Scientist: The target is a type III toxin-antitoxin system ToxN/AbiQ family toxin from Lactobacillus mulieris.

Target sequence: MSLKFYKIDSDYLCQLSKIDKNIKINHGNNQRPYVGIIVQENSQKYFIPMGSPKPKHKYMKNNLTFFKIQHNNKFLGVLNINNMLPVKKGLYQEIIFDDENEKYRYLLYNQWRIIETVK

Starting binder: MSEEDKELQKALLAIKLARMALKKLQKEDPGLPIFKGPKLAIRIVKEVEDADPPPEEYDKMVEELAKKIIEEYKASQ

Predicted structure:
Amino acid sequence: MSLKFYKIDSDYLCQLSKIDKNIKINHGNNQRPYVGIIVQENSQKYFIPMGSPKPKHKYMKNNLTFFKIQHNNKFLGVLNINNMLPVKKGLYQEIIFDDENEKYRYLLYNQWRIIETVK
Amino acid sequence: MSEEDKELQKALLAIKLARMALKKLQKEDPGLPIFKGPKLAIRIVKEVEDADPPPEEYDKMVEELAKKIIEEYKASQ
């Protein structure tokens, strides 16, 4: 089953972060992409936040709760599995790659291809 | 409490237990393939949801899931 990327309602993230410190919030107009996880009967219930590459990632090693998205020695971002969260229907929206600008669309596709290989 | 609130609480529980199991796995067998992290998280969440354990069984379930996964990996080597 093919993975999809999503954006999650910012107010919901803020509310949930008050009861779970592992929940990331959106900052300003930047909405974090998430990988949707299919648990039962092809319905999306759980989402893993994706992060952009940051200098601190150089010194972090992959582990079972943290996965570097890497292709041809290029570091494209991270999956923060430890920050996974549940989201009820209506509070997430699929990211349609073709609706994004060319540079972001290319990044999303390459991330998607790598994540599809290891899922 | 609404049915939606009950479903959210069960989902938060499944995630909490999955985090515990992944940390236990990483500590007990650092040789496990790291690229399996997303797949193991999905598996553990599903197994916790299916089992729907009572609170007194949480620690036991985490330990049994971690042990089962390690045994399967060793058997596949």

All structures and binding outcomes here come from computation, not measurement.

What does A11E/I34A do to the binder?

Colleague: It is predicted to be harmless. E11 keeps alanine's contacts with target Y46 and P86 and adds a salt bridge to target K45, while A34 still reaches target N62 and N63. With no net gain, the starting design remains the running best.

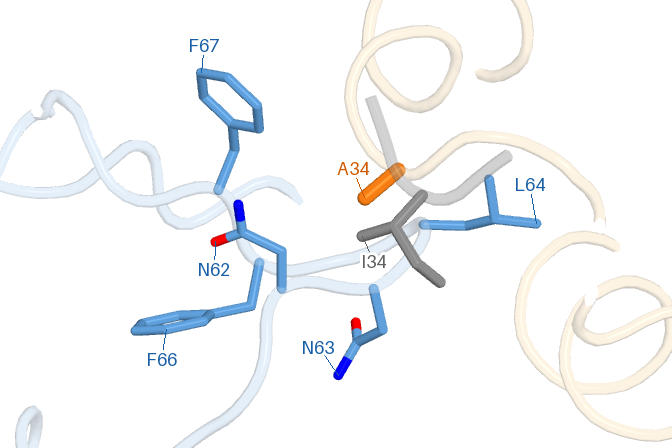
I34A near target N62 and N63, with the old side chain gray, the new one orange and target residues blue. Throughout, dashed lines are the polar contacts of just the one model drawn; a bond that most other predictions lack is treated as absent in the text.

Scientist: What about R19S/P33Y?

Colleague: That is predicted to impair binding severely, leaving no reliable placement for the binder. R19 had a salt bridge to target D20 and hydrogen bonds to the target backbone at N82 and M84. Serine is uncharged and probably too short to replace these, though the change at P33, which only grazed target L64, may contribute.

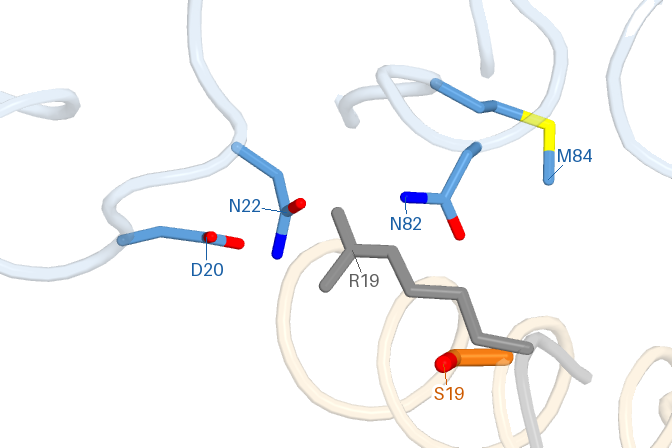
R19S laid onto the earlier design's pose, near target D20, N82 and M84.

Scientist: And E49M?

Colleague: It is predicted to be harmless here. Methionine gives up glutamate's hydrogen bond to target Y46 and only brushes the ring, so this design seems able to spare that bond.

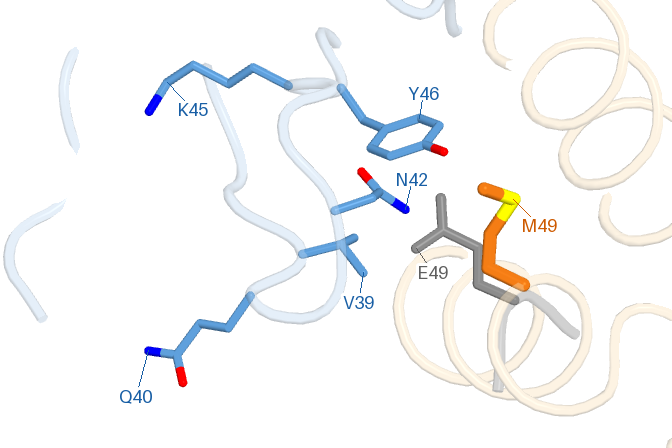
E49M near target K45 and Y46.

Scientist: How does A11P/L40Q fare?

Colleague: Predicted binding is about the same. P11 still rests against target Y46 and P86, and position 40 trades a faint touch on target L64 for one on K119. The binder moves, and its Q26 loses target N63 and L64, but new contacts elsewhere may compensate.

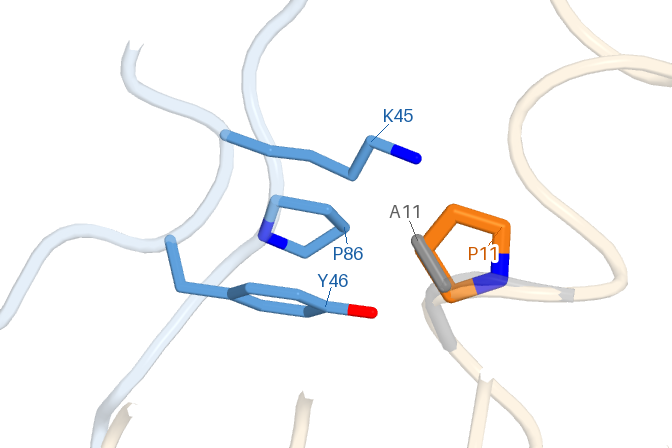
A11P beside target Y46 and P86.

Scientist: What happens with I34V?

Colleague: It is predicted to be harmless. Valine keeps the contacts with target N62 and N63, as alanine did, so bulk seems unimportant there in this pose.

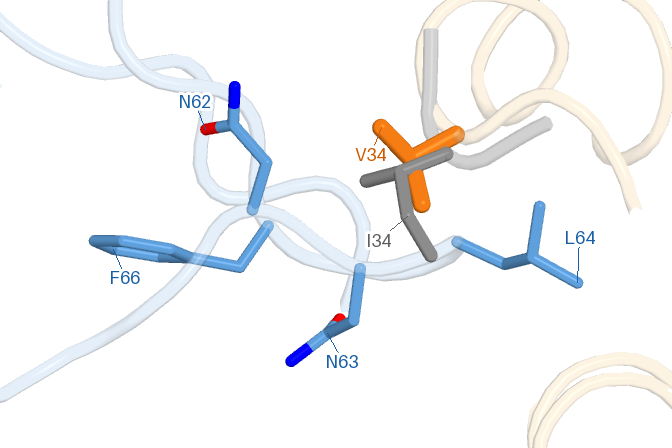
I34V beside target N62 and N63.

Scientist: And A11S?

Colleague: Predicted stability hardly changes. Serine keeps alanine's contacts, and its hydroxyl adds hydrogen bonds to target Q44 and Y46. Such bonds may do little more than replace bonds to water.

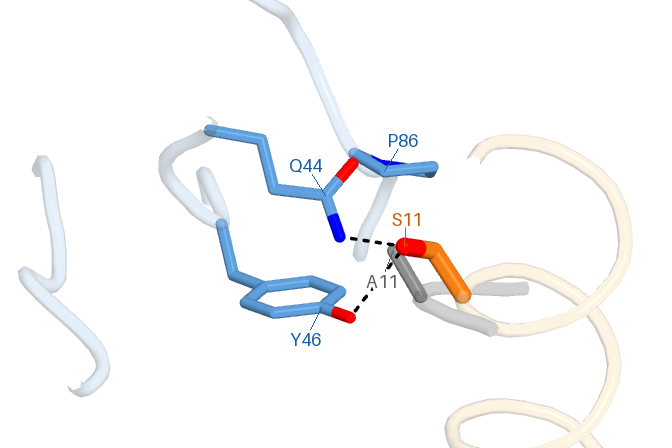
A11S with target Q44, Y46 and P86.

Scientist: What does Q26E/D50L do?

Colleague: The pair is predicted to be harmless. E26 stays against target N63 and L64 but loses the hydrogen bond to L64's backbone. Neither residue at position 50 engages the target consistently. The starting design is still the running best.

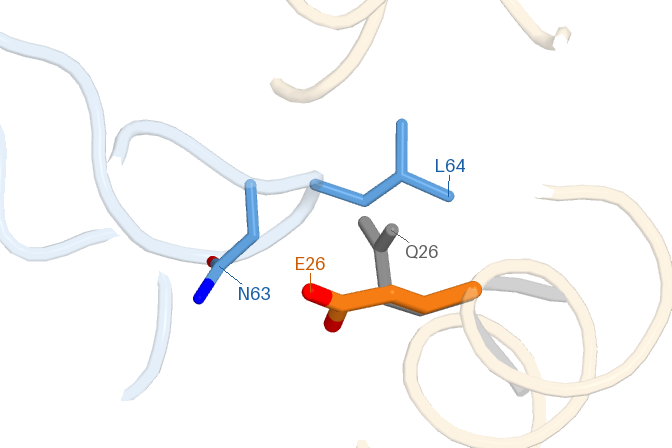
Q26E beside target N63 and L64.

Scientist: And Q26E/I42Y?

Colleague: This design is predicted to improve binding and becomes the running best. I42 lay against target I37. The larger tyrosine also reaches target G36, Y46, I48 and M84, and hydrogen-bonds to the backbone of V35. E26 keeps its bond to target L64 this time. Fuller coverage of a hydrophobic patch is a plausible cause, though tyrosine is not tested alone.

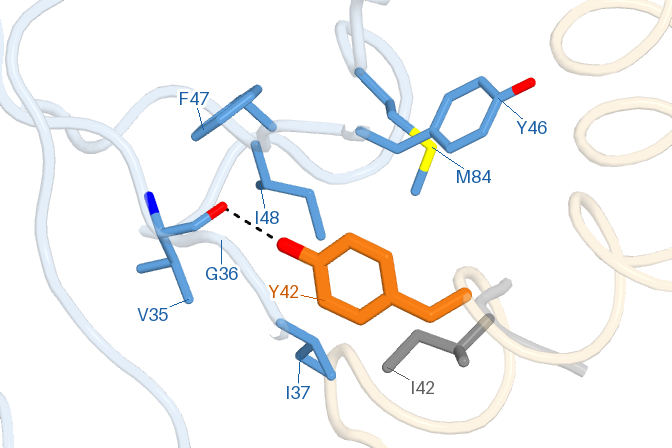
I42Y among target V35, I37, Y46, I48 and M84.

Scientist: Building on that, what about L40F?

Colleague: It is predicted to be harmful. Phenylalanine contacts target L64 just as leucine did, but binder L22 loses that residue and binder P38 loses target L79. The ring may crowd its neighbors, although other contacts also form.

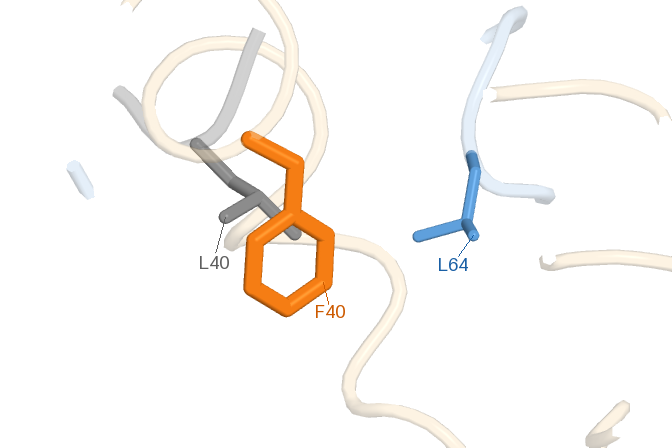
L40F beside target L64.

Scientist: What does E49M do in this background?

Colleague: Now it is predicted to destabilize the complex greatly. The hydrogen bond and packing with target Y46 disappear, and binder V45 loses target M84. The bond may matter more with Y42 also leaning on target Y46, but the contacts don't fully explain the contrast with the earlier E49M design.

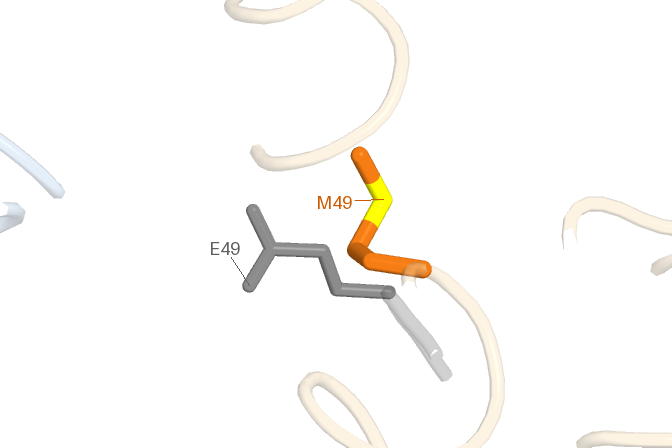
E49M, with the old binder laid onto the new pose and no target residue close enough to draw.

Scientist: What about D29F?

Colleague: It is predicted to improve binding greatly, making it the running best. Neither residue at this loop position holds a lasting target contact, so the effect seems indirect. The binder resettles, bringing its L8, L12 and A14 against target Q15, I19 and P86 respectively, while its A11 leaves target Y46 and P86. The contacts don't show why it moves.

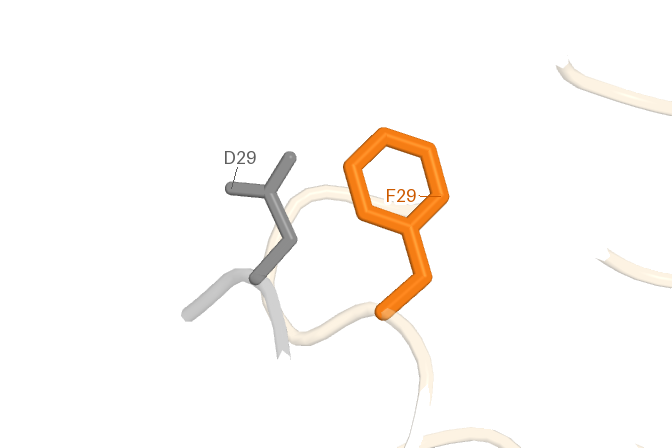
D29F, with no target residue close enough to draw.

Scientist: And I15T/E26N on top of that?

Colleague: They are predicted to impair binding. I15 nestled among target L16, I23, L85 and P86, whereas the smaller, polar threonine meets target Y46, M84 and L85. N26 adds hydrogen bonds to target N63 and T65, but the first helix slips back toward its earlier position. Weaker hydrophobic packing may be responsible, though the substitutions can't be separated.

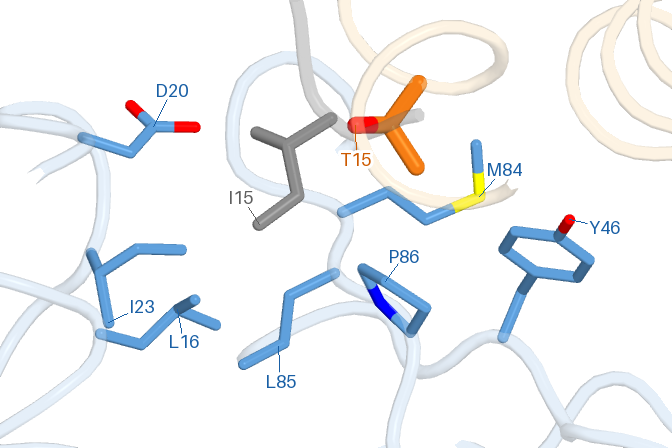
I15T among target L16, I23, Y46, M84, L85 and P86.

Scientist: How does P38A/Y42I fare?

Colleague: It is predicted to stabilize the complex and becomes the running best. Since D29F, tyrosine had lain by target V39, Q44 and Y46, hydrogen-bonding to N42. The restored isoleucine meets target I37, V39, Y46 and M84, a largely hydrophobic set that may suit it better in this pose. A38 keeps proline's contact with target M84 and may steady the helix. Either could account for the gain.

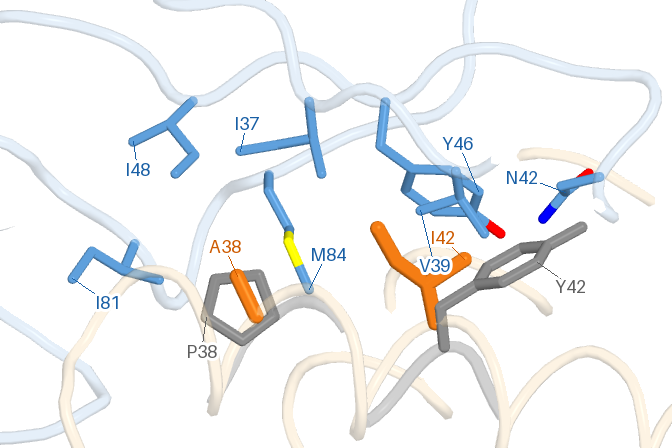
Y42I and P38A near target I37, V39, Y46 and M84.

Scientist: What about E26L?

Colleague: It is predicted to be harmless, and the running best keeps E26. Leucine still lies against target N63 and L64 without the backbone hydrogen bond, which suggests that bond is dispensable.

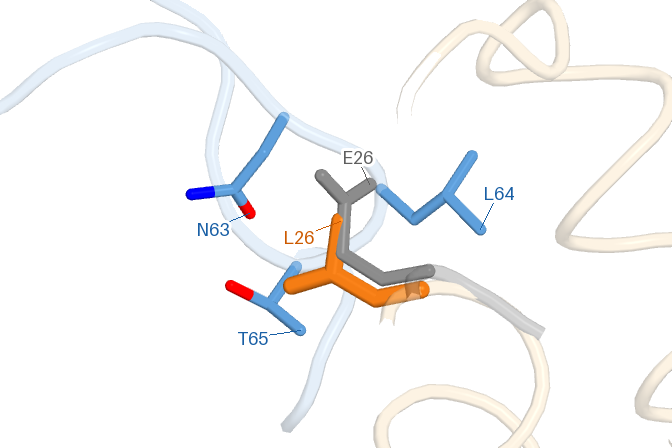
E26L beside target N63 and L64.

Scientist: And A18F/R19N?

Colleague: That pair is predicted to be harmful. F18 adds target I81 to alanine's contact with M84. N19 keeps the bond to the backbone of target N82 but loses the salt bridge to D20 and the bond to N83. Losing arginine is a likely cost, though the ring may also crowd binder L22, which parts from target M84.

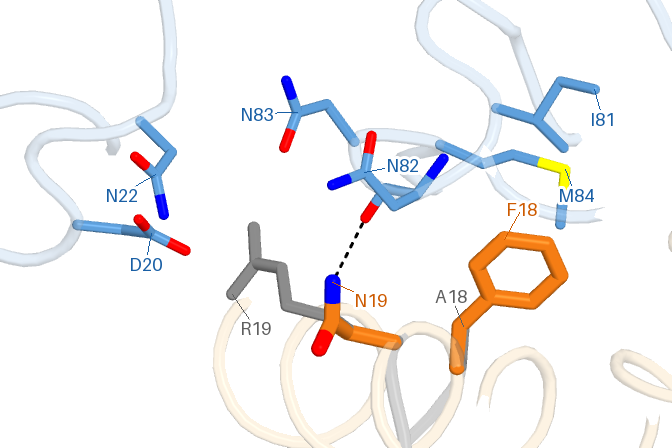
R19N and A18F near target D20, I81, N82, N83 and M84.

Scientist: What does G37P do?

Colleague: It is predicted to destabilize the complex severely. Glycine only skimmed target L64, while proline reaches target F67 and I81. However, the binder moves and loses the contacts with target Q15 and I19 gained with D29F. Proline is rigid and lacks a backbone NH, so it may distort the second helix.

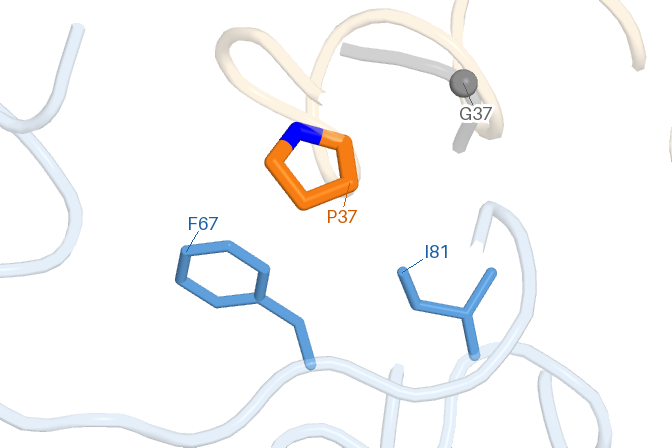
G37P near target F67 and I81, with the old binder laid onto the new pose.

Scientist: And R19L/E26D?

Colleague: A large impairment of binding is predicted. L19 rests against target N82 but cannot make arginine's salt bridge or hydrogen bonds. The shorter D26 touches target L64 but loses its backbone bond and target N63. Every design replacing R19 suffers, which points to arginine, although each carries a second substitution.

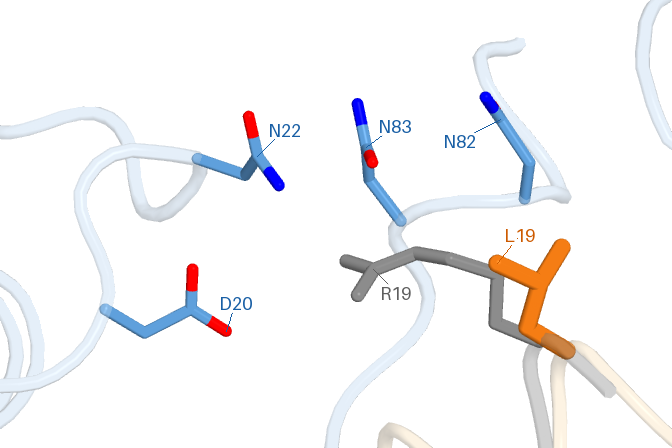
R19L near target D20, N82 and N83.

Scientist: Which design is best overall?

Colleague: The one carrying Q26E/D29F/P38A, with isoleucine back at 42. It is predicted to bind far better than the starting design, with a confidently modelled interface.

Final binder: MSEEDKELQKALLAIKLARMALKKLEKEFPGLPIFKGAKLAIRIVKEVEDADPPPEEYDKMVEELAKKIIEEYKASQ

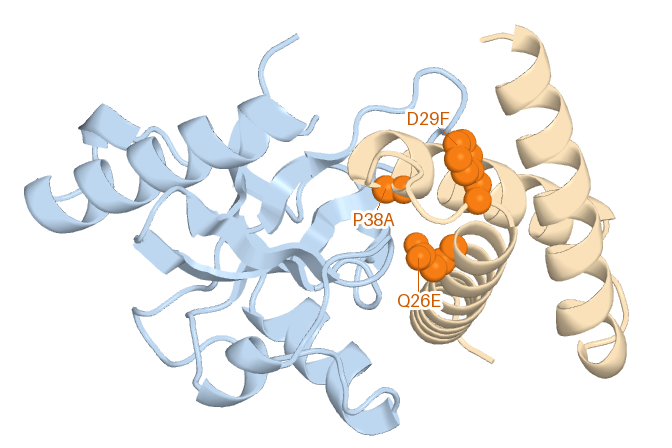
The final complex, with the target pale blue, the binder pale orange and side chains that differ from the start as orange spheres.

Scientist: So what does this target want from a binder?

Colleague: The predictions favor broad hydrophobic contact around a polar anchor. That anchor is binder R19, long and positive, reaching target D20, N82 and N83. In the first helix, aliphatic L8, L12 and I15 cover the target surface around L16, while L22 meets target L64, I81 and M84. In the second, I34 meets target F67 and I81, aromatic F35 sits among target V35, L79 and V118, and I42 covers target I37, V39 and Y46. Several of these are never substituted, so their importance rests on modelled contacts alone.

The predictions also favor phenylalanine at binder position 29 and small residues at 37 and 38. Position 26 accepts glutamate or leucine, and position 11 is tolerant in the starting pose. They argue against replacing R19, making position 15 polar, or putting proline at 37 or phenylalanine at 40. Positions 42 and 49 show that a side chain's predicted value can change with the rest of the design.